# Designing a minibinder against Neuromedin U

The target is a bacterial protein listed as Neuromedin U, possibly a single domain of it.

Target sequence: MEKGTGSDNWSAGPAFVALQMKGPWVYGGLATHLWSYSGSDHEVNLTSLQPFINYNLEDGWYLTSNPVITANWSADNGNVWTVPIGGGFGRVFKVGKQPVNASLRAFYNVESPETGADWQLQFQIQFLFPK

Starting binder sequence: EEIVVFLFQVGPDEEDIEKIFNELLEQVAKELKKDGGGDDSEDKLIRVQNLLQQMFPDQLAERRQQAQQQ

Computed backbone of the complex, before any changes:
Amino acid sequence: MEKGTGSDNWSAGPAFVALQMKGPWVYGGLATHLWSYSGSDHEVNLTSLQPFINYNLEDGWYLTSNPVITANWSADNGNVWTVPIGGGFGRVFKVGKQPVNASLRAFYNVESPETGADWQLQFQIQFLFPK
Amino acid sequence: EEIVVFLFQVGPDEEDIEKIFNELLEQVAKELKKDGGGDDSEDKLIRVQNLLQQMFPDQLAERRQQAQQQ
């Protein structure tokens, strides 16, 4: 049963991303904004910001921080912002000849809606297919 | 090296984020091959690809979560 998904909304908005590499550092940010203009009964007015910074270590290890900061302008005052802080580490390594990433990140919401969790722990494994 | 991408999205939200990251990765690959021109470009591409692919599930999950909070 499908409940309250964004797939029923027609929305539009800009997306910007900037990235720079310098030595062992890779950093930048992603910013998007989305408005609904047709569709379901609720409105979307959402800003998403994801600053990111990675520091690359030896043997494929790296440190990382990339919190997703959101502002839901349709929410009541005091529930607009979700602001996590945190980060983690990971490693890119090969299984045979296939590059693979494994990483672990932890975040704490210094600002969040009343219904949001205070802590998050995120583990990822991803295959990196060259383009 | 500096890479900047601007896109404008229209339509259903979830498919657009995947398209954004795929297009961004293609642009990064093209720019690194032009500018790097050497052995380092593959390592740089893998590092950027890893970073971007780490963020894609974050963005998708956030959009789904926000749709459920109203």
């Amino acid at each position: 049963m499908e409940k309250g998904t964004g797939s029923d909304n027609w929305s539009a908005g800009p997306a910007f991303v900037a990235l720079q590499m310098k030595g062992p550092w890779v950093y930048g940010g992603l910013a998007t904004h989305l408005w609904s203009y047709s569709g379901s009964d609720h409105e979307v007015n959402l800003t998403s910001l994801q600053p990111f910074i990675n520091y690359n270590l030896e043997d494929g290890w790296y440190l990382t921080s990339n919190p997703v900061i959101t502002a839901n302008w349709s929410a009541d005052n005091g529930n607009v912002w979700t602001v996590p802080i945190g980060g983690g580490f990971g490693r890119v390594f090969k299984v045979g000849k296939q590059p693979v990433n494994a990483s672990l990140r932890a975040f704490y919401n210094v600002e969040s809606p009343e219904t949001g969790a205070d802590w998050q722990l995120q583990f990822q494994i991803q295959f990196l297919f060259p383009k | 090296e500096e890479i900047v991408v601007f896109l404008f999205q229209v339509g259903p939200d979830e498919e657009d984020i995947e398209k954004i990251f795929n297009e961004l990765l293609e642009q990064v690959a093209k720019e690194l091959k032009k500018d790097g021109g050497g052995d380092d470009s593959e390592d740089k591409l893998i590092r950027v690809q890893n970073l971007l692919q780490q963020m894609f599930p974050d963005q998708l999950a956030e959009r789904r979560q926000q749709a459920q909070q109203q």

All structures and binding changes here are computed predictions, with no measurement to confirm them.

## Trial 1

Q: Binder Gln53 hydrogen-bonds to target Gln126 and Phe127. What does shortening it with Q53N do?

A: Predicted binding is about the same, so the starting design remains the incumbent, the best so far. Asn53 keeps the backbone bond to Gln126 and trades the Phe127 bond for packing against target Leu128, perhaps an even exchange.

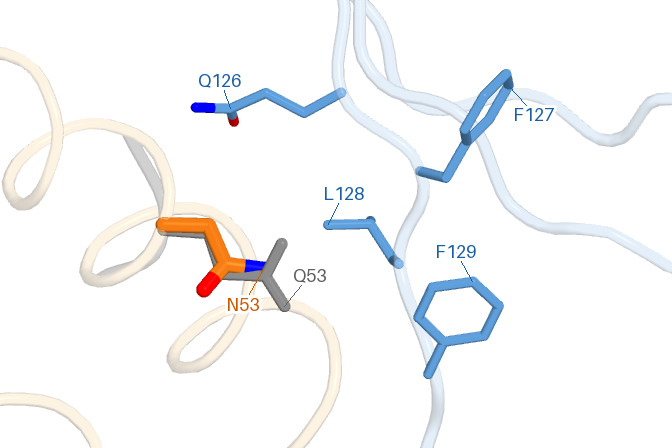
Q53N, with the old side chain gray, the new one orange, and target Gln126, Phe127 and Leu128 blue. Throughout, dashed lines are the polar contacts of just the one model drawn; the text follows the consensus of the predictions, so the two can differ.

## Trial 2

Q: The binder's terminal Gln70 grazes target His42. Does Q70N matter?

A: The modelled interface holds level, and the incumbent stays. Asn70 finds no lasting partner, suggesting that this tip contributes little.

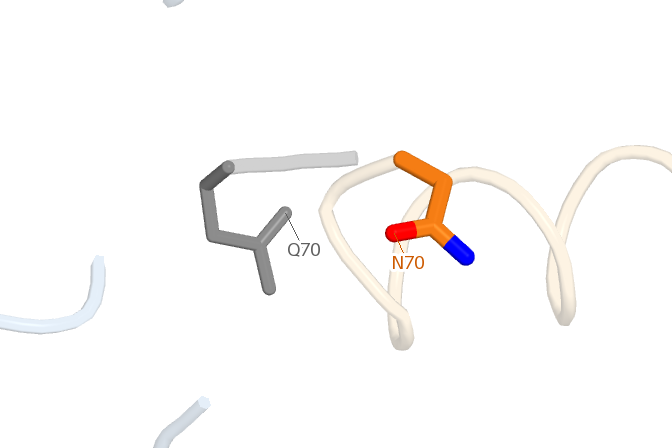
Q70N, with the old binder overlaid on the new pose and no target residue close enough to draw.

## Trial 3

Q: In the binder's second helix, Gln54 hydrogen-bonds to target Asn66 and Ser103 and rests against Arg105. How does Q54V fare?

A: There is no clear predicted gain or loss, and Gln54 stays. Val54 retains only the backbone bond to target Gln124, so the side-chain bonds appear dispensable.

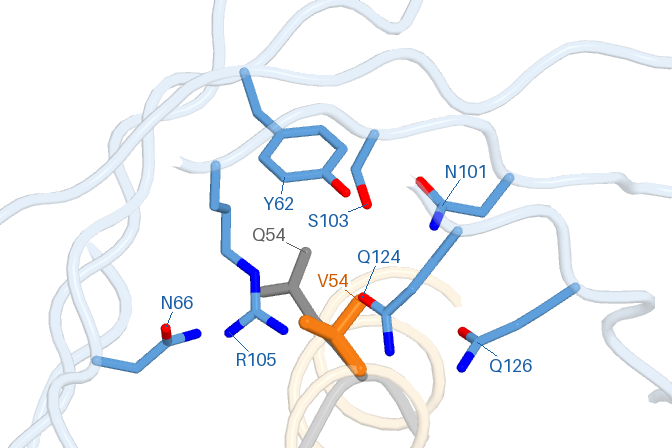
Q54V near target Asn66, Ser103, Arg105 and Gln124.

## Trial 4

Q: Pro12, in the loop after the binder's strand, brushes target Asn9. What follows from P12A?

A: The modelled interface improves, and this design becomes the incumbent. Ala12 only skims target Asn9, Ser11 and Leu34. Those contacts hardly explain the gain, though removing proline's ring may let the loop settle more comfortably.

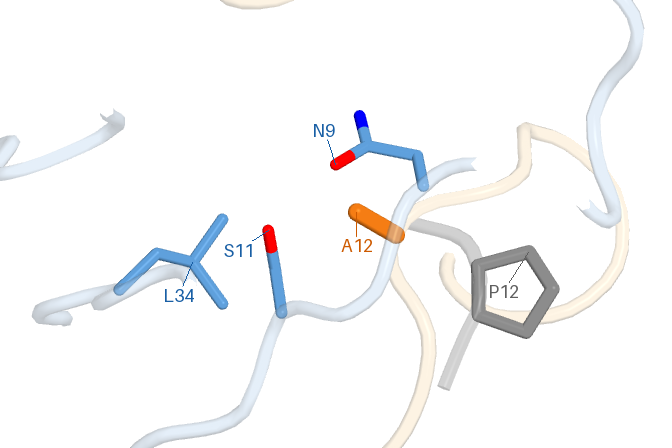
P12A beside target Asn9, Ser11 and Leu34.

## Trial 5

Q: On the binder's strand, Phe8 lies against target Ala12, Gly13 and Pro14. What does the more polar ring of F8H bring?

A: Expected affinity barely moves, and the substitution is set aside. His8 makes only light contact with target Pro14 and Ala15. New packing of the binder's first helix against target Leu19 and Met21 may compensate.

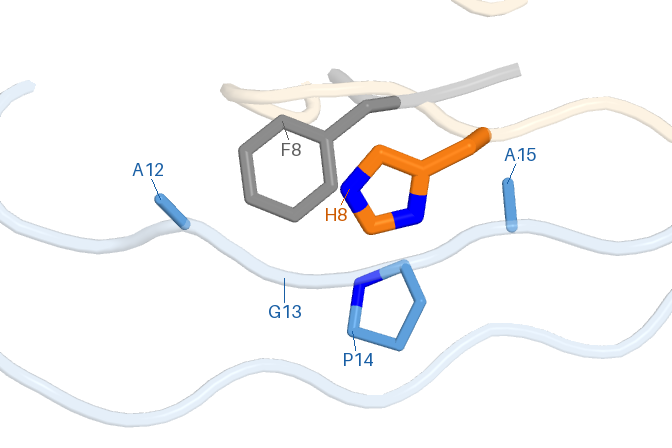
F8H alongside target Ala12 through Ala15.

## Trial 6

Q: What if F8L puts an aliphatic side chain in place of that same ring, next to target Ala12 through Pro14?

A: The predicted gain is large, and F8L joins P12A in the incumbent. Leu8 forms a backbone hydrogen bond with target Ala15, and the strand pairing, or register, shifts by one residue. Binder Glu2, Val4 and Phe6 now pair with target Met21, Leu19 and Val17. This realignment probably matters more than leucine's own packing.

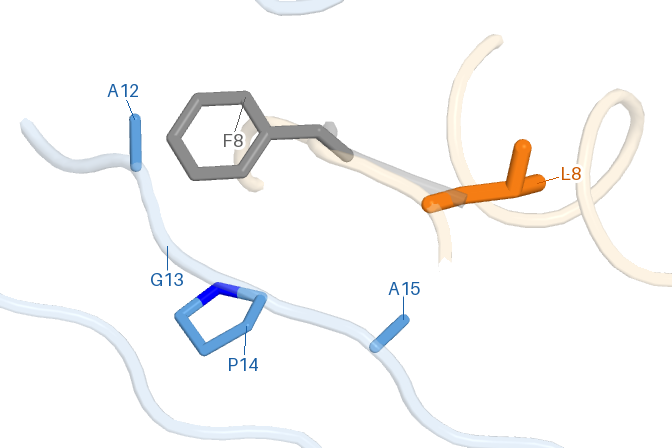
F8L alongside target Ala12 through Ala15.

## Trial 7

Q: Binder Lys44 just reaches target Met21. Does K44R, which conserves the charge, change anything?

A: It is expected to reduce affinity, so Lys44 stays. Arg44 makes the same faint contact, leaving the loss unexplained.

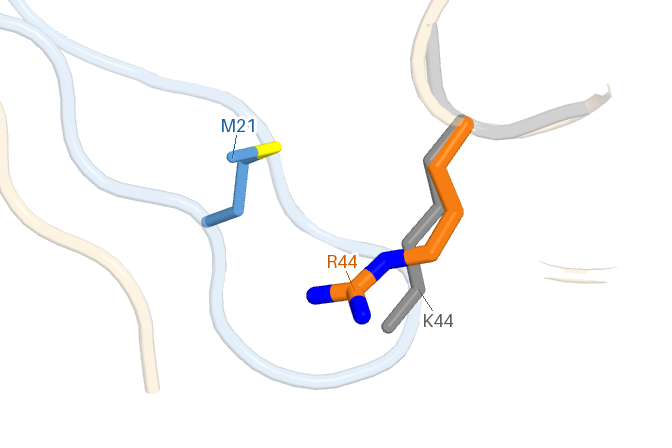
K44R near target Met21.

## Trial 8

Q: Binder Leu7 leans on target Phe16. How does an aromatic partner, L7F, perform?

A: The modelled interface deteriorates sharply, and the incumbent stands. Phe7 pairs through its backbone with target Ala15, while binder Ile3 and Val5 regain their original partners. The return to the starting register is a likely cause.

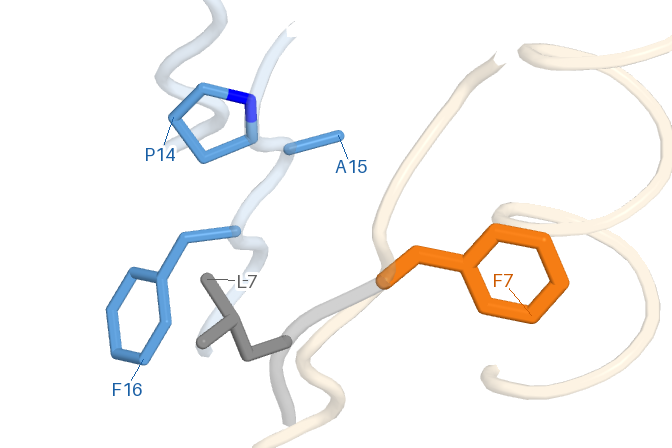
L7F with target Pro14, Ala15 and Phe16.

## Trial 9

Q: Leu24, in the binder's first helix, covers target Val17 and Leu19. What happens when L24A trims it?

A: A large predicted loss rules it out. Ala24 scarcely reaches Val17, and the binder's strand slips toward its old pairing. Leucine's bulk probably helps bury this hydrophobic patch.

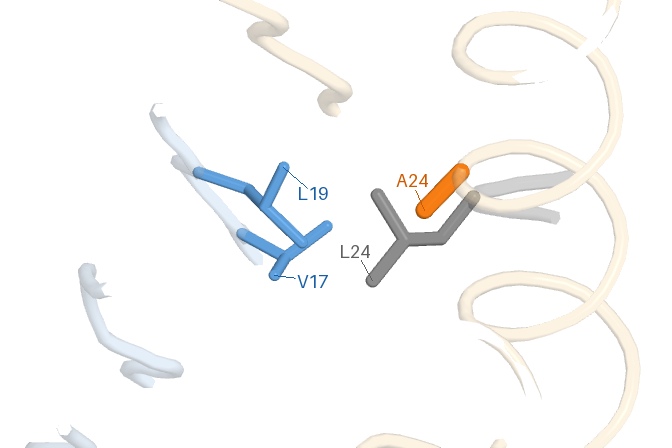
L24A facing target Val17 and Leu19.

## Trial 10

Q: Ala67, late in the binder's second helix, has no stable target contact. What comes of extending it with A67L?

A: Predicted affinity falls, and Ala67 is retained. Leu67 reaches target Val44, but binder Ile20 and Val28 lose their packing against target Leu30 and Leu19, which may outweigh the addition.

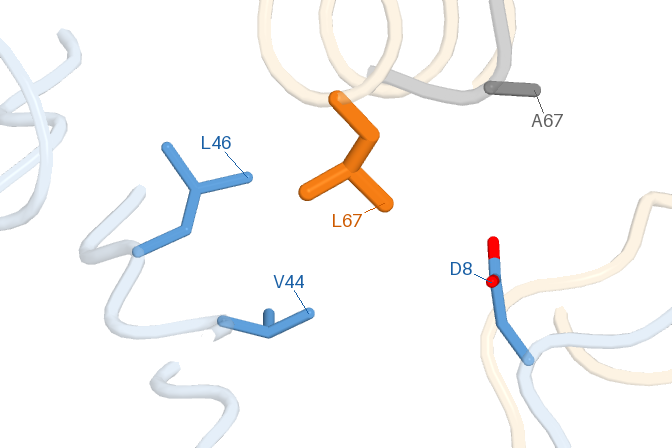
A67L near target Val44 and Leu46, with the old binder overlaid on the new pose.

## Trial 11

Q: Binder Val48 sits loosely against target Leu19, Met21 and Val26. What does the extra carbon of V48I do?

A: It is expected to reduce affinity greatly and is dropped. Ile48 packs more fully against all three, yet the binder's strand reverts to its earlier register. Extra bulk here may be incompatible with the shifted pairing.

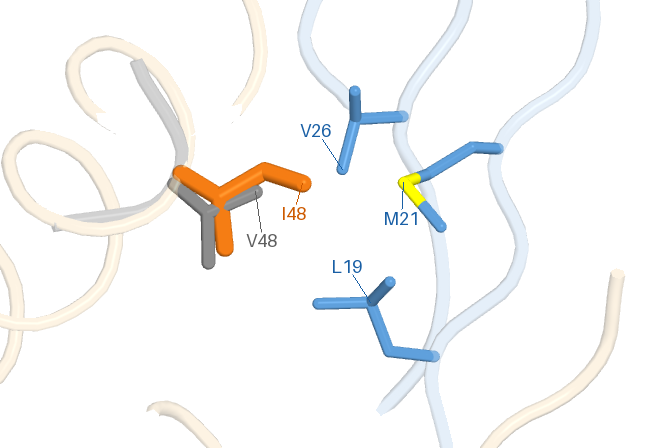
V48I among target Leu19, Met21 and Val26.

## Trial 12

Q: Binder Glu2 rests on target Met21 and pairs with its backbone. How does E2F compare?

A: The modelled interface deteriorates, so Glu2 remains. Phe2 lies against target Ala18, Leu19, Gln20 and Tyr27, but loses the Met21 bond as the old register returns. The new packing apparently cannot repay that cost.

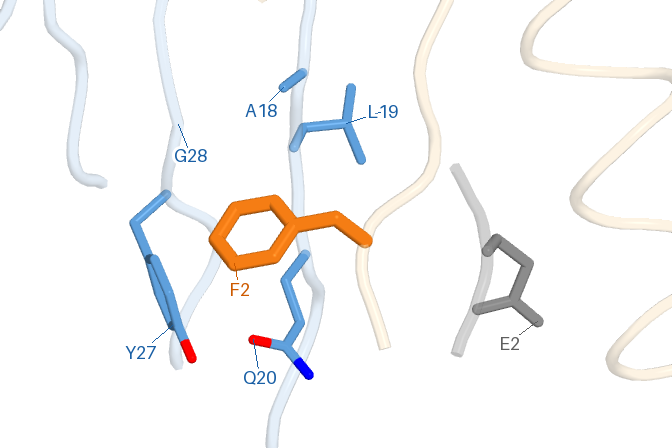
E2F by target Ala18, Leu19, Gln20 and Tyr27, with the old binder overlaid on the new pose.

## Trial 13

Q: In the incumbent, binder Gln70 now packs against target His42 and bonds to it through its own backbone. What does Q70N do in this setting?

A: Predicted binding is again essentially unchanged, and Gln70 stays. Asn70 keeps that bond and swaps the packing for a hydrogen bond to the backbone of target Glu43, plausibly of similar worth.

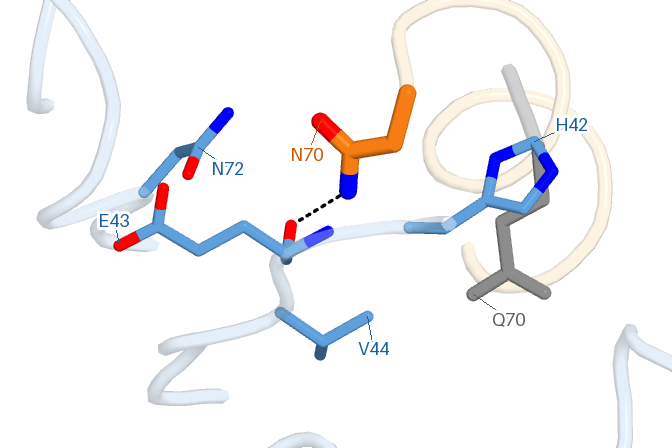
Q70N near target His42 and Glu43, with the old binder overlaid on the new pose.

## Trial 14

Q: Binder Glu1 pairs with the backbone of target Met21 and lies against Lys22. What is the effect of E1M?

A: The result is a predicted loss, and the incumbent holds. Met1 keeps the backbone bond but packs against Met21 instead, and the strand drifts toward its original pairing. That drift, or losing an acidic neighbor for Lys22, could be responsible.

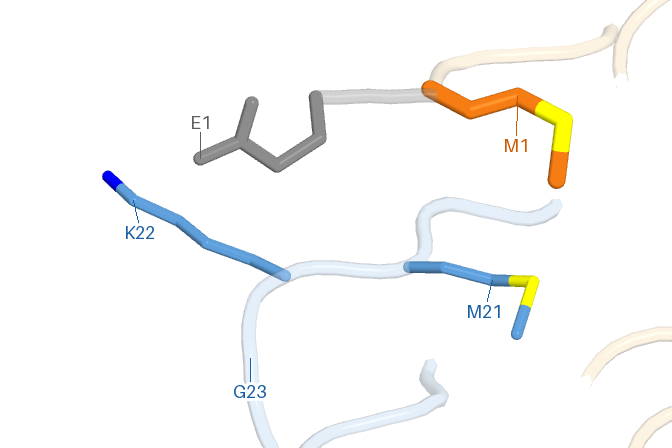
E1M beside target Met21, Lys22 and Gly23.

## Trial 15

Q: Binder Gln49 hydrogen-bonds to the backbone of target Phe129. What happens when Q49K adds a positive charge?

A: Expected affinity drops steeply, and Gln49 is kept. Lys49 preserves the bond, so local contacts offer no explanation. The binder's strand does fall back into its old register, which may contribute.

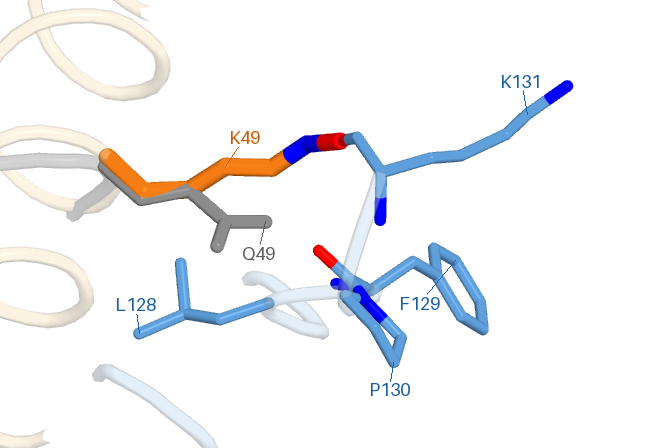
Q49K alongside target Leu128 through Lys131.

## Trial 16

Q: Binder Asp58 forms a salt bridge with target Arg105, hydrogen-bonds to Gln50 and touches Val68. How does D58Y fare?

A: The modelled interface deteriorates markedly, leaving the incumbent in place. Tyr58 packs against target Val68 and Gln122 but forfeits both polar interactions. A compact negative group probably suits this spot better than a neutral ring.

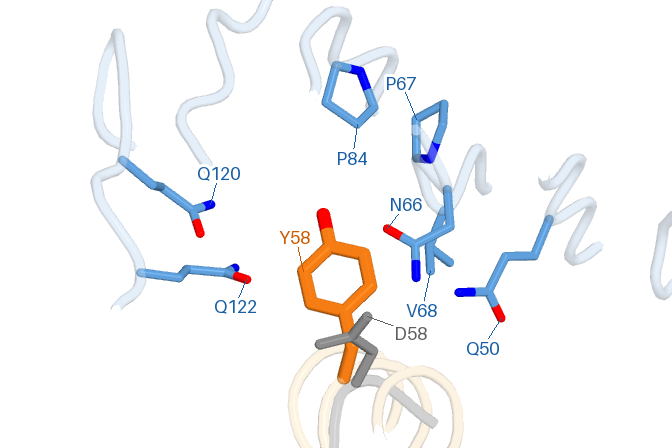
D58Y among target Gln50, Val68 and Gln122.

## Trial 17

Q: Binder Gln9 sits against target Gly13. Where does the longer, charged side chain of Q9R lead?

A: It is expected to reduce affinity and is not adopted. Arg9 pairs with the backbone of target Ala15, and binder Ile3 with target Met21. The strand has moved a further step from its starting register, apparently too far.

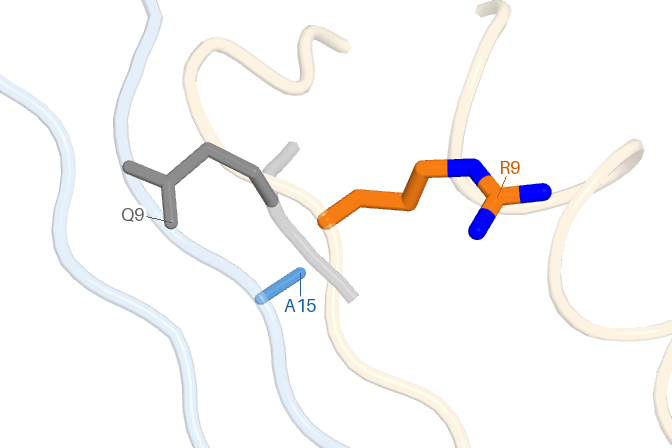
Q9R near target Ala15, with the old binder overlaid on the new pose.

## Trial 18

Q: Binder Asn50 hydrogen-bonds to target Tyr62 and Asn101, nestling against Val92 and Leu128. What does N50S do?

A: It brings a predicted loss, so Asn50 stays. Ser50 still touches Asn101 and Leu128 but makes neither hydrogen bond, probably because it is too short. The strand's old register also returns.

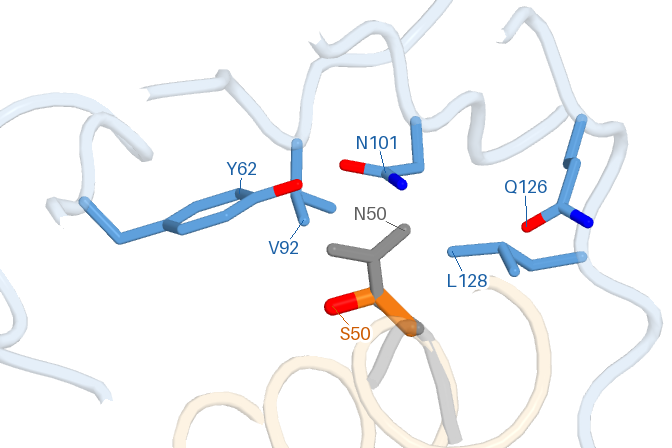
N50S among target Tyr62, Val92, Asn101 and Leu128.

## Trial 19

Q: Binder Met55 packs against target Gln50, Phe52 and Asn66. How does another long side chain, M55R, compare?

A: The predicted loss is large, and the substitution is discarded. Arg55 keeps those contacts but brings a positive charge close to target Arg105. Repulsion is a likely cause, alongside another reversion of the strand.

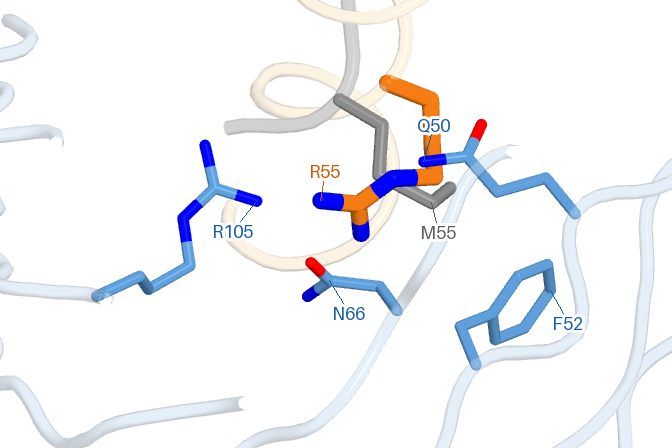
M55R with target Gln50, Phe52, Asn66 and Arg105.

## The resulting design

The best design overall is P12A+F8L, with a confidently modelled interface and a large predicted gain over the start.

Final binder sequence: EEIVVFLLQVGADEEDIEKIFNELLEQVAKELKKDGGGDDSEDKLIRVQNLLQQMFPDQLAERRQQAQQQ

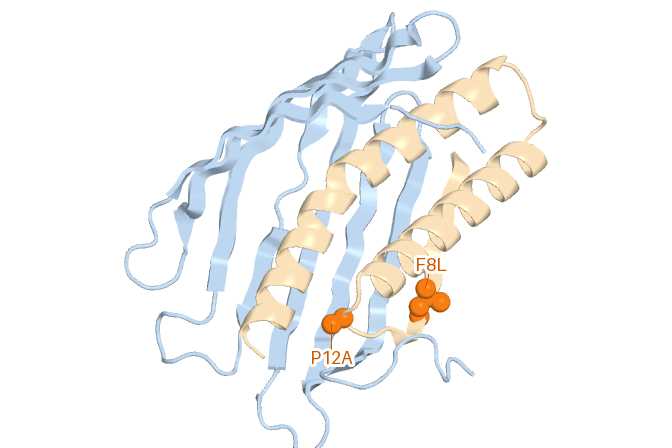
The final complex, with the target pale blue, the binder pale orange and the P12A+F8L side chains as orange spheres.

## What this target wants from a binder

The predictions favor a binder strand paired along target Gly13 to Met21, with binder Leu8 opposite target Ala15 and alanine at loop position 12. Many predicted losses come with a change in this register, even after distant substitutions, so added packing is best judged alongside its effect on the strand.

In the binder's helices, the models favor hydrophobic Leu24 over target Val17 and Leu19, the amide of Asn50 beside target Tyr62 and Asn101, and uncharged Met55 and acidic Asp58 near target Arg105. Binder positions 53, 54 and 70 tolerate the substitutions tried.

The predictions argue against positive charge at binder positions 9, 49 and 55, aromatic rings at 2, 7 and 58, extra bulk at 44, 48 and 67, methionine at 1, and shorter side chains at 24 and 50.